Student: What is the target, and where does the binder sit on it?

Tutor: It is a DUF7673 domain-containing protein from Betaproteobacteria, possibly just one domain of it. The site combines helices and loops, and a 94-residue minibinder meets it with its third and fourth helices. All structures and binding outcomes here come from computation, not measurement.

Student: The target sequence is: MDRERTEAHRQLPAIRAAGVEALKRLLAVAQGNSGQCRYVAGFLLGLYNGDRFKVDLTDFRCLDRKIFLDCIAVLAMDYQPEKEVHCYFDDGGKIWEQLARDWNIPDYSLAKTGDQ

The starting binder is: VALDADLDSPNLDVVEVFRQLAAGEAEVKRRFRAAFEARGVAEEGMQRLNYGFNLYREAESSDGPIRENAVRKLRRSFRFLLRRFPFVRAVLRQ

Here is the predicted structure of the unmutated complex.
Amino acid sequence: MDRERTEAHRQLPAIRAAGVEALKRLLAVAQGNSGQCRYVAGFLLGLYNGDRFKVDLTDFRCLDRKIFLDCIAVLAMDYQPEKEVHCYFDDGGKIWEQLARDWNIPDYSLAKTGDQ
Amino acid sequence: VALDADLDSPNLDVVEVFRQLAAGEAEVKRRFRAAFEARGVAEEGMQRLNYGFNLYREAESSDGPIRENAVRKLRRSFRFLLRRFPFVRAVLRQ
Repeated sequence: MDRERTEAHRQLPAIRAAGVEALKRLLAVAQGNSGQCRYVAGFLLGLYNGDRFKVDLTDFRCLDRKIFLDCIAVLAMDYQPEKEVHCYFDDGGKIWEQLARDWNIPDYSLAKTGDQ
Repeated sequence: VALDADLDSPNLDVVEVFRQLAAGEAEVKRRFRAAFEARGVAEEGMQRLNYGFNLYREAESSDGPIRENAVRKLRRSFRFLLRRFPFVRAVLRQ
């Protein structure tokens, strides 16, 4: 076991705390009604279910810098997850499924059957 | 908790595996922690095991696509656990 792994583990509580606060801000953005809100919803859905919801990484270029840095903080937390991103919210699974409906985000599980 | 499931089956019912583990979760965690500690990987190992239990709890409290997603991730997480820590197979048979 090397020093890098030990040092990374020591930082996990701070990474999780920052990630949770960033995640709260991002969910509020995703529930808004501007153009970049859709990109944030897509990002959150990709973390939730990457088989159904695909993320175009170039969408990050369309985000305000502060929102982009919040996405990075969430990714840092989710790299070594304690639980799923949606599980930080009561009824989080229902909230995320509603995001997909609200933004009409393509669901690629339907594309496998040709029922889209 | 002694599992009799075929851990290598492509049809492994991972929810049933975790249902059995959850029935004695405190004892299961003690056995896993001891095995991880003996190999110097307790922090990483316990993080992975706890994540699996959290996915299991989401699957049990959900239906439809939310449950399906939790089960999908639980299967991936369990496969990773077995690959990363092969000795876990022996712990599961205790």

Each design is compared with the incumbent, the best so far. Does the binder mutation Gly40Ile weaken or strengthen the grip?

Tutor: It is predicted to weaken it, leaving the binder's placement uncertain. Gly40 lies in a loop with no steady target contact, so contacts don't explain this. The loop may need glycine's flexibility.

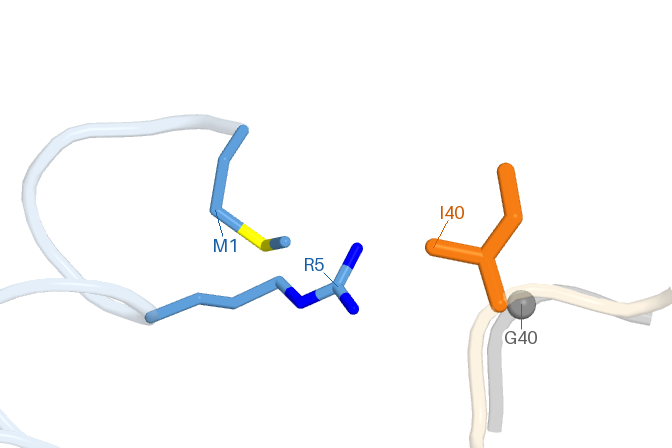
Gly40Ile near target Met1 and Arg5, with the old side chain gray, the new one orange and target residues blue. Here and below, any dashes link polar atoms that lie close in one sampled model; a bond that most other predictions lack is treated as absent in the text.

Student: Is Glu58Gln with Arg76Glu enhancing, neutral or detrimental for affinity?

Tutor: Strongly detrimental, by prediction, with no reliable docking. Glu58, in helix 3, rests against target His86 and hydrogen-bonds to it, and neutral glutamine may be a poorer partner. Arg76, in helix 4, has no steady contact, but reversing its charge could also matter.

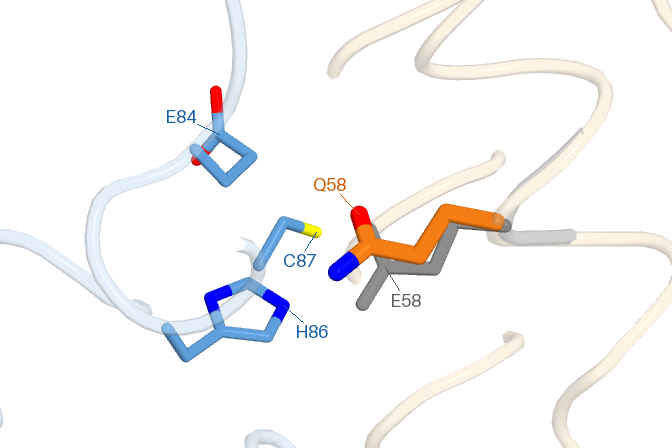
Glu58Gln, laid onto the earlier design's pose, with target Glu84, His86 and Cys87.

Student: Would Ile66Phe with Asn69His make a stronger or weaker candidate?

Tutor: Much weaker, the models suggest, and its position is unresolved. Both sit in helix 4. Ile66 nestles against target Gly93, Lys94 and Glu97, while Asn69 hydrogen-bonds to target Asn49 and the backbone of Tyr48. Either ring might crowd its site.

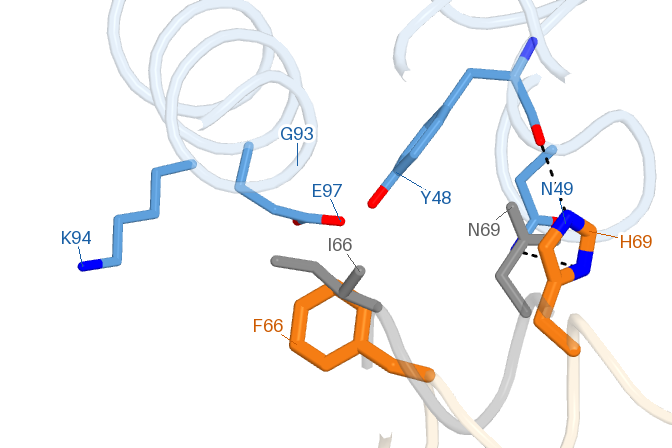
Ile66Phe and Asn69His with target Tyr48, Asn49, Gly93, Lys94 and Glu97.

Student: How would you tag Glu43Gln with Lys73Trp: better, worse or tie?

Tutor: Worse, as modelled, without a dependable pose. Glu43, in helix 3, touches target His9. Lys73, in helix 4, forms a salt bridge with target Glu84 and hydrogen-bonds to the backbone of target Leu47 and Tyr48. Tryptophan cannot reproduce that network, though Glu43Gln may contribute too.

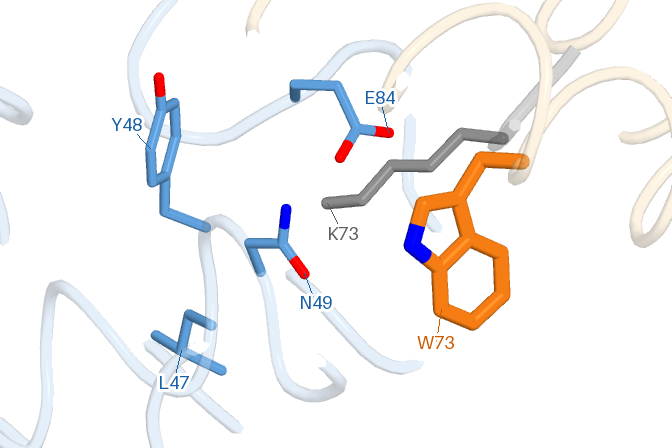
Lys73Trp with target Leu47, Tyr48, Asn49 and Glu84.

Student: After Leu55Tyr and Asn69Ser, how well does it bind?

Tutor: Probably far less well, and the predicted complex is uncertain. Leu55, in helix 3, lies against target Glu84. Tyrosine may be too bulky there, or serine too short for Asn69's hydrogen bonds.

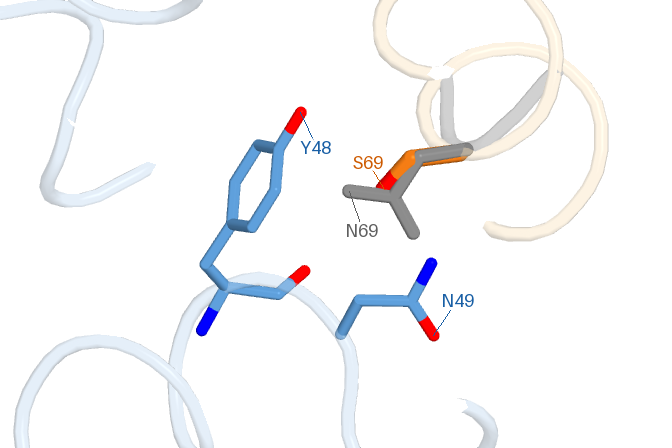
Asn69Ser, laid onto the earlier design's pose, with target Tyr48 and Asn49.

Student: Does Lys73Arg with Arg76Phe loosen or tighten the grip?

Tutor: It is expected to loosen it, and no clear binding mode emerges. Arginine keeps the charge, but its broad tip may not fit where lysine's compact amine joins three target residues. The effect of phenylalanine at 76 cannot be separated out.

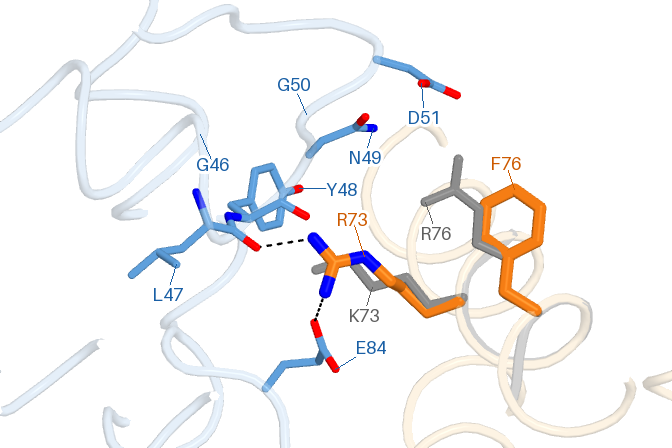
Lys73Arg and Arg76Phe with target Leu47, Tyr48, Asn49, Asp51 and Glu84.

Student: How would you classify Ala5Phe?

Tutor: Essentially neutral for predicted affinity. Neither side chain at this binder loop position holds a target contact, so the incumbent stays.

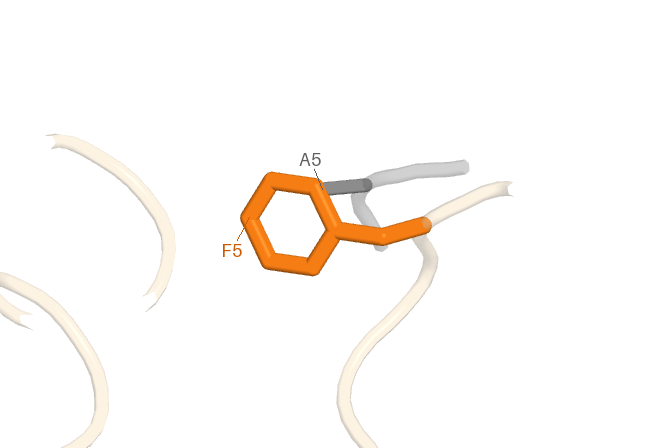
Ala5Phe, with no target residue close enough to be drawn.

Student: Is Glu43Ile with Asn69Gln a stronger or weaker candidate?

Tutor: Far weaker, it seems, with no trustworthy placement in the model. Isoleucine removes the acid beside target His9, and glutamine lengthens the side chain bonded to target Tyr48 and Asn49. This design alone cannot apportion the loss.

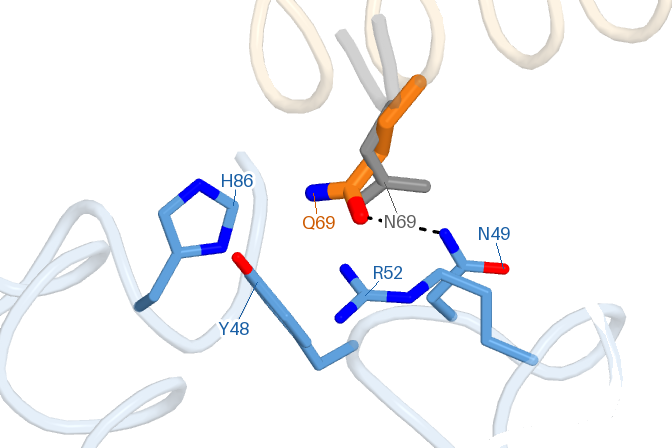
Asn69Gln with target Tyr48, Asn49, Arg52 and His86.

Student: Better, worse or tie for Gly40Leu with Asn69Phe?

Tutor: Much worse in the prediction, and the docking is unclear. Leucine may restrict the loop at 40, which has no steady contact, while phenylalanine cannot make Asn69's side-chain hydrogen bonds.

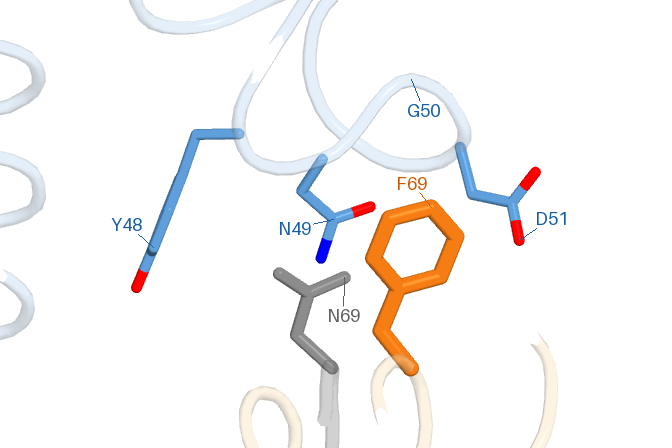
Asn69Phe with target Tyr48, Asn49, Gly50 and Asp51.

Student: How well does it bind after Asn69Gln alone?

Tutor: Far less well, by prediction, with the pose in doubt. So this mutation is damaging even without Glu43Ile. The amide survives but gains one methylene, suggesting that the bonds to target Tyr48 and Asn49 need exact reach.

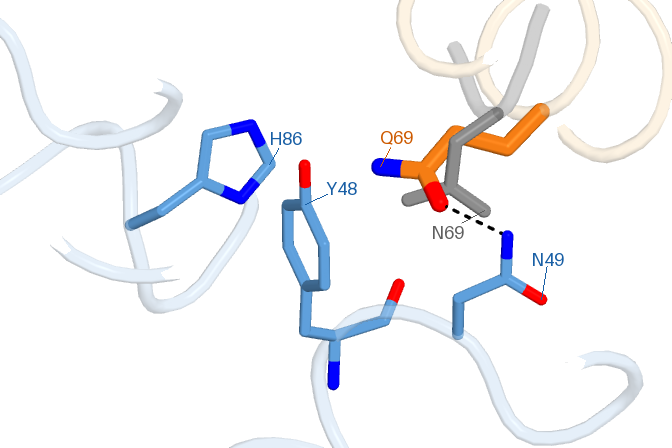
Asn69Gln with target Tyr48, Asn49 and His86.

Student: What do Gln47Ala and Arg79Pro together do to the grip?

Tutor: They are predicted to strengthen it greatly, and this design becomes the incumbent. In helix 3, Gln47 hydrogen-bonds to the backbone of target Pro81, whereas alanine rests against target Glu82, so that bond appears dispensable. Position 79 has no steady contact either way, though proline might reshape helix 4. Contacts hardly explain so large a gain, and neither mutation can take sole credit.

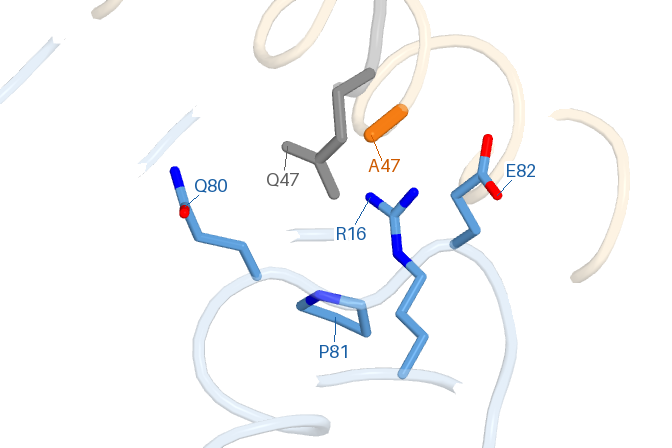
Gln47Ala with target Arg16, Gln80, Pro81 and Glu82.

Student: On that incumbent, is Asn69Arg enhancing, neutral or detrimental?

Tutor: Highly detrimental, as computed, with no settled arrangement. Arginine can donate hydrogen bonds, but probably overshoots the spacing asparagine spans to target Tyr48 and Asn49.

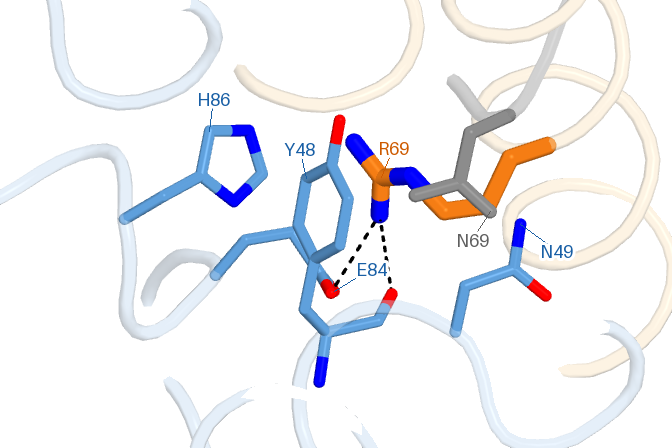
Asn69Arg with target Tyr48, Asn49, Glu84 and His86.

Student: Would Lys73Ile be stronger or weaker?

Tutor: Much weaker, it appears, and the model cannot place it reliably. Isoleucine offers neither a charge for target Glu84 nor side-chain donors for the backbone of target Leu47 and Tyr48. With the tryptophan and arginine designs, this points to a need for lysine itself.

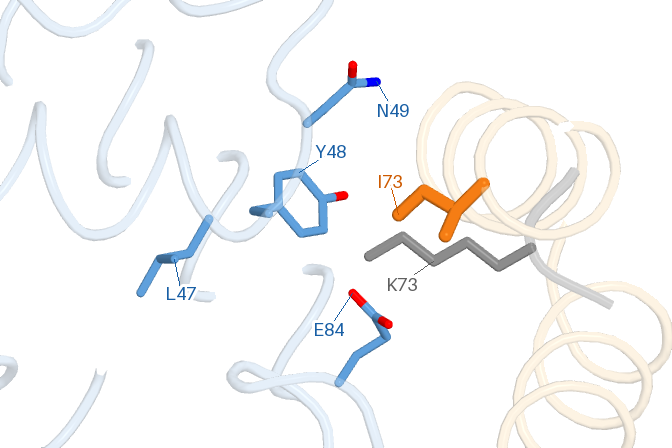
Lys73Ile with target Leu47, Tyr48, Asn49 and Glu84.

Student: Which tag does Ala47Leu get?

Tutor: Better, in the prediction, and it becomes the incumbent. Alanine touches only target Glu82, while leucine spreads across Gln80, Pro81 and Glu82. Covering more of that loop plausibly accounts for the gain.

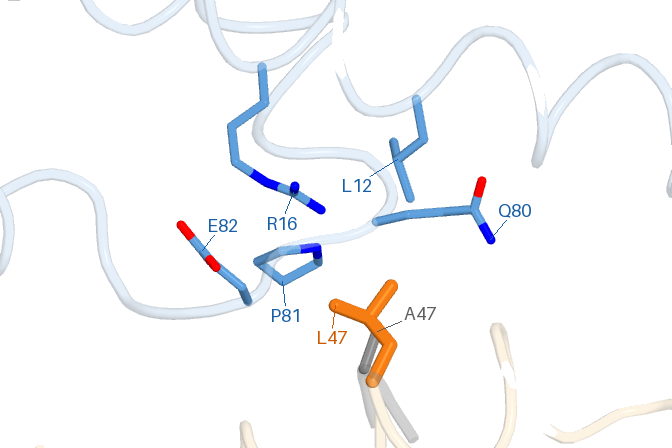
Ala47Leu with target Leu12, Arg16, Gln80, Pro81 and Glu82.

Student: After Arg30Ala and Leu47Arg, how well does it bind?

Tutor: Probably better than before, by prediction, so both mutations carry forward. Arg47 covers the same three target residues as leucine, despite lying near the like-charged target Arg16. Binder Asn50 now touches and hydrogen-bonds to target Glu82, while binder Leu55 leaves target Glu84. The new bond may help, but Arg30Ala, in helix 2 and without steady contacts, could act indirectly.

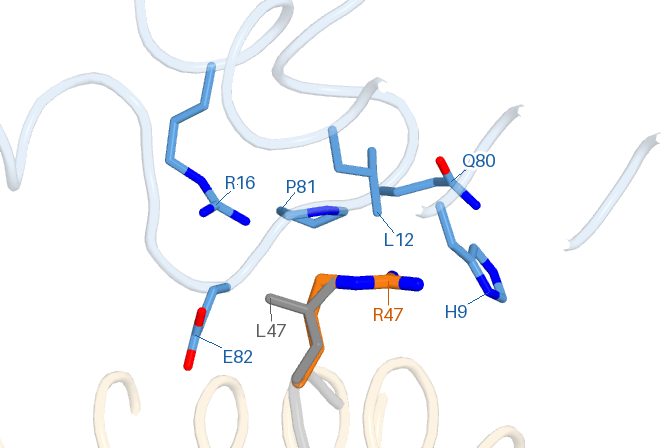
Leu47Arg with target His9, Leu12, Arg16, Gln80, Pro81 and Glu82.

Student: Does Asn50Tyr with Asn69Ile weaken or strengthen the hold?

Tutor: It weakens the predicted hold sharply. Tyr50 still touches target Glu82, and Ile69 still touches target Tyr48 and Asn49, but both positions lose their hydrogen bonds. Binder Lys73 also loses its bond to target Leu47, and contacts from binder Glu43 to target His9 and binder Ile66 to target Glu97 disappear. Binder Arg47 gains a bond to target Pro81's backbone and binder Leu55 returns to target Glu84, apparently without compensating.

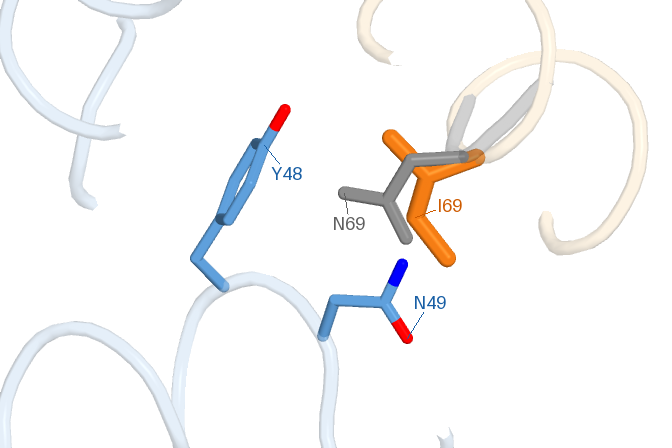
Asn69Ile with target Tyr48 and Asn49.

Student: How do you classify Ser61Lys with Ile66Gly?

Tutor: Severely detrimental in the modelling, with the binder's position undetermined. Ser61, in helix 3, has no steady contact. Glycine removes the side chain lying against target Gly93, Lys94 and Glu97 and may loosen helix 4, though the added lysine could share the blame.

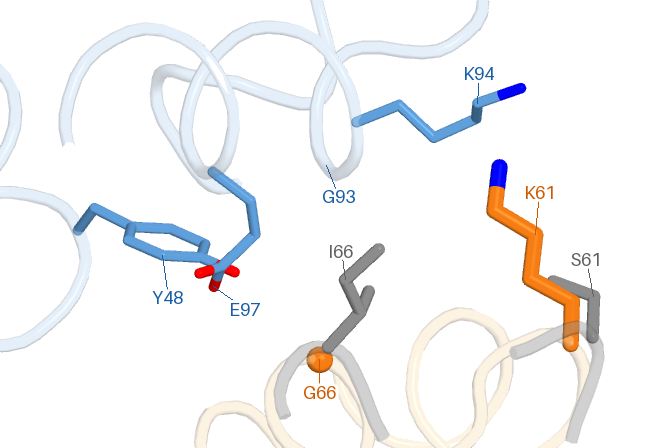
Ile66Gly and Ser61Lys with target Tyr48, Gly93, Lys94 and Glu97.

Student: Which design is best overall?

Tutor: The one carrying Arg30Ala, Gln47Arg and Arg79Pro. It is predicted to bind far better than the start, with a confidently modelled interface.

Its sequence is: VALDADLDSPNLDVVEVFRQLAAGEAEVKARFRAAFEARGVAEEGMRRLNYGFNLYREAESSDGPIRENAVRKLRRSFPFLLRRFPFVRAVLRQ

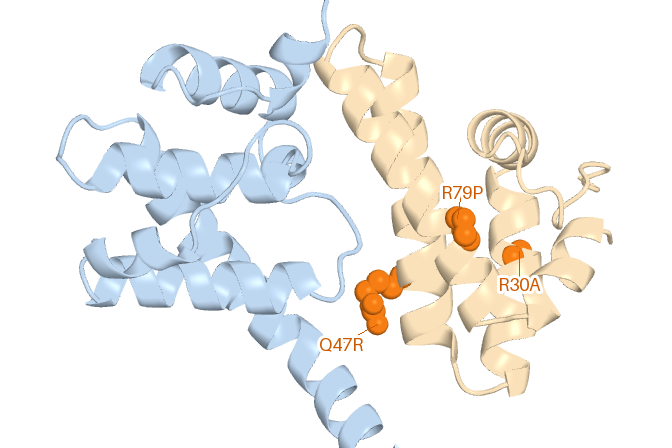
The whole final complex, with the target pale blue, the binder pale orange and side chains that differ from the start as orange spheres.

Student: What does this target want from a binder?

Tutor: The predictions favor precisely sized polar side chains in helix 4: Asn69 for target Tyr48 and Asn49, and Lys73 for target Leu47, Tyr48 and Glu84. Nearby, binder Arg72 bonds to target Asn49 and pairs with Asp51, and binder Pro65 and Ile66 supply nonpolar contact with the target helix bearing Glu97.

In helix 3, they favor leucine or arginine over alanine at 47, covering target Gln80 to Glu82. Binder Asn50, Tyr51 and Asn54 hydrogen-bond along target Glu82 to Glu84, while binder Glu43 and Glu58 meet target His9 and His86. Tyr51, Asn54, Pro65 and Arg72 are never varied, so their value is inferred from contacts alone.

Above all, the predictions argue against replacing Asn69 or Lys73, even with similar residues. They also discourage bulk at Gly40 and, on evidence from paired mutations only, a ring or glycine at 66 and loss of the acid at 58.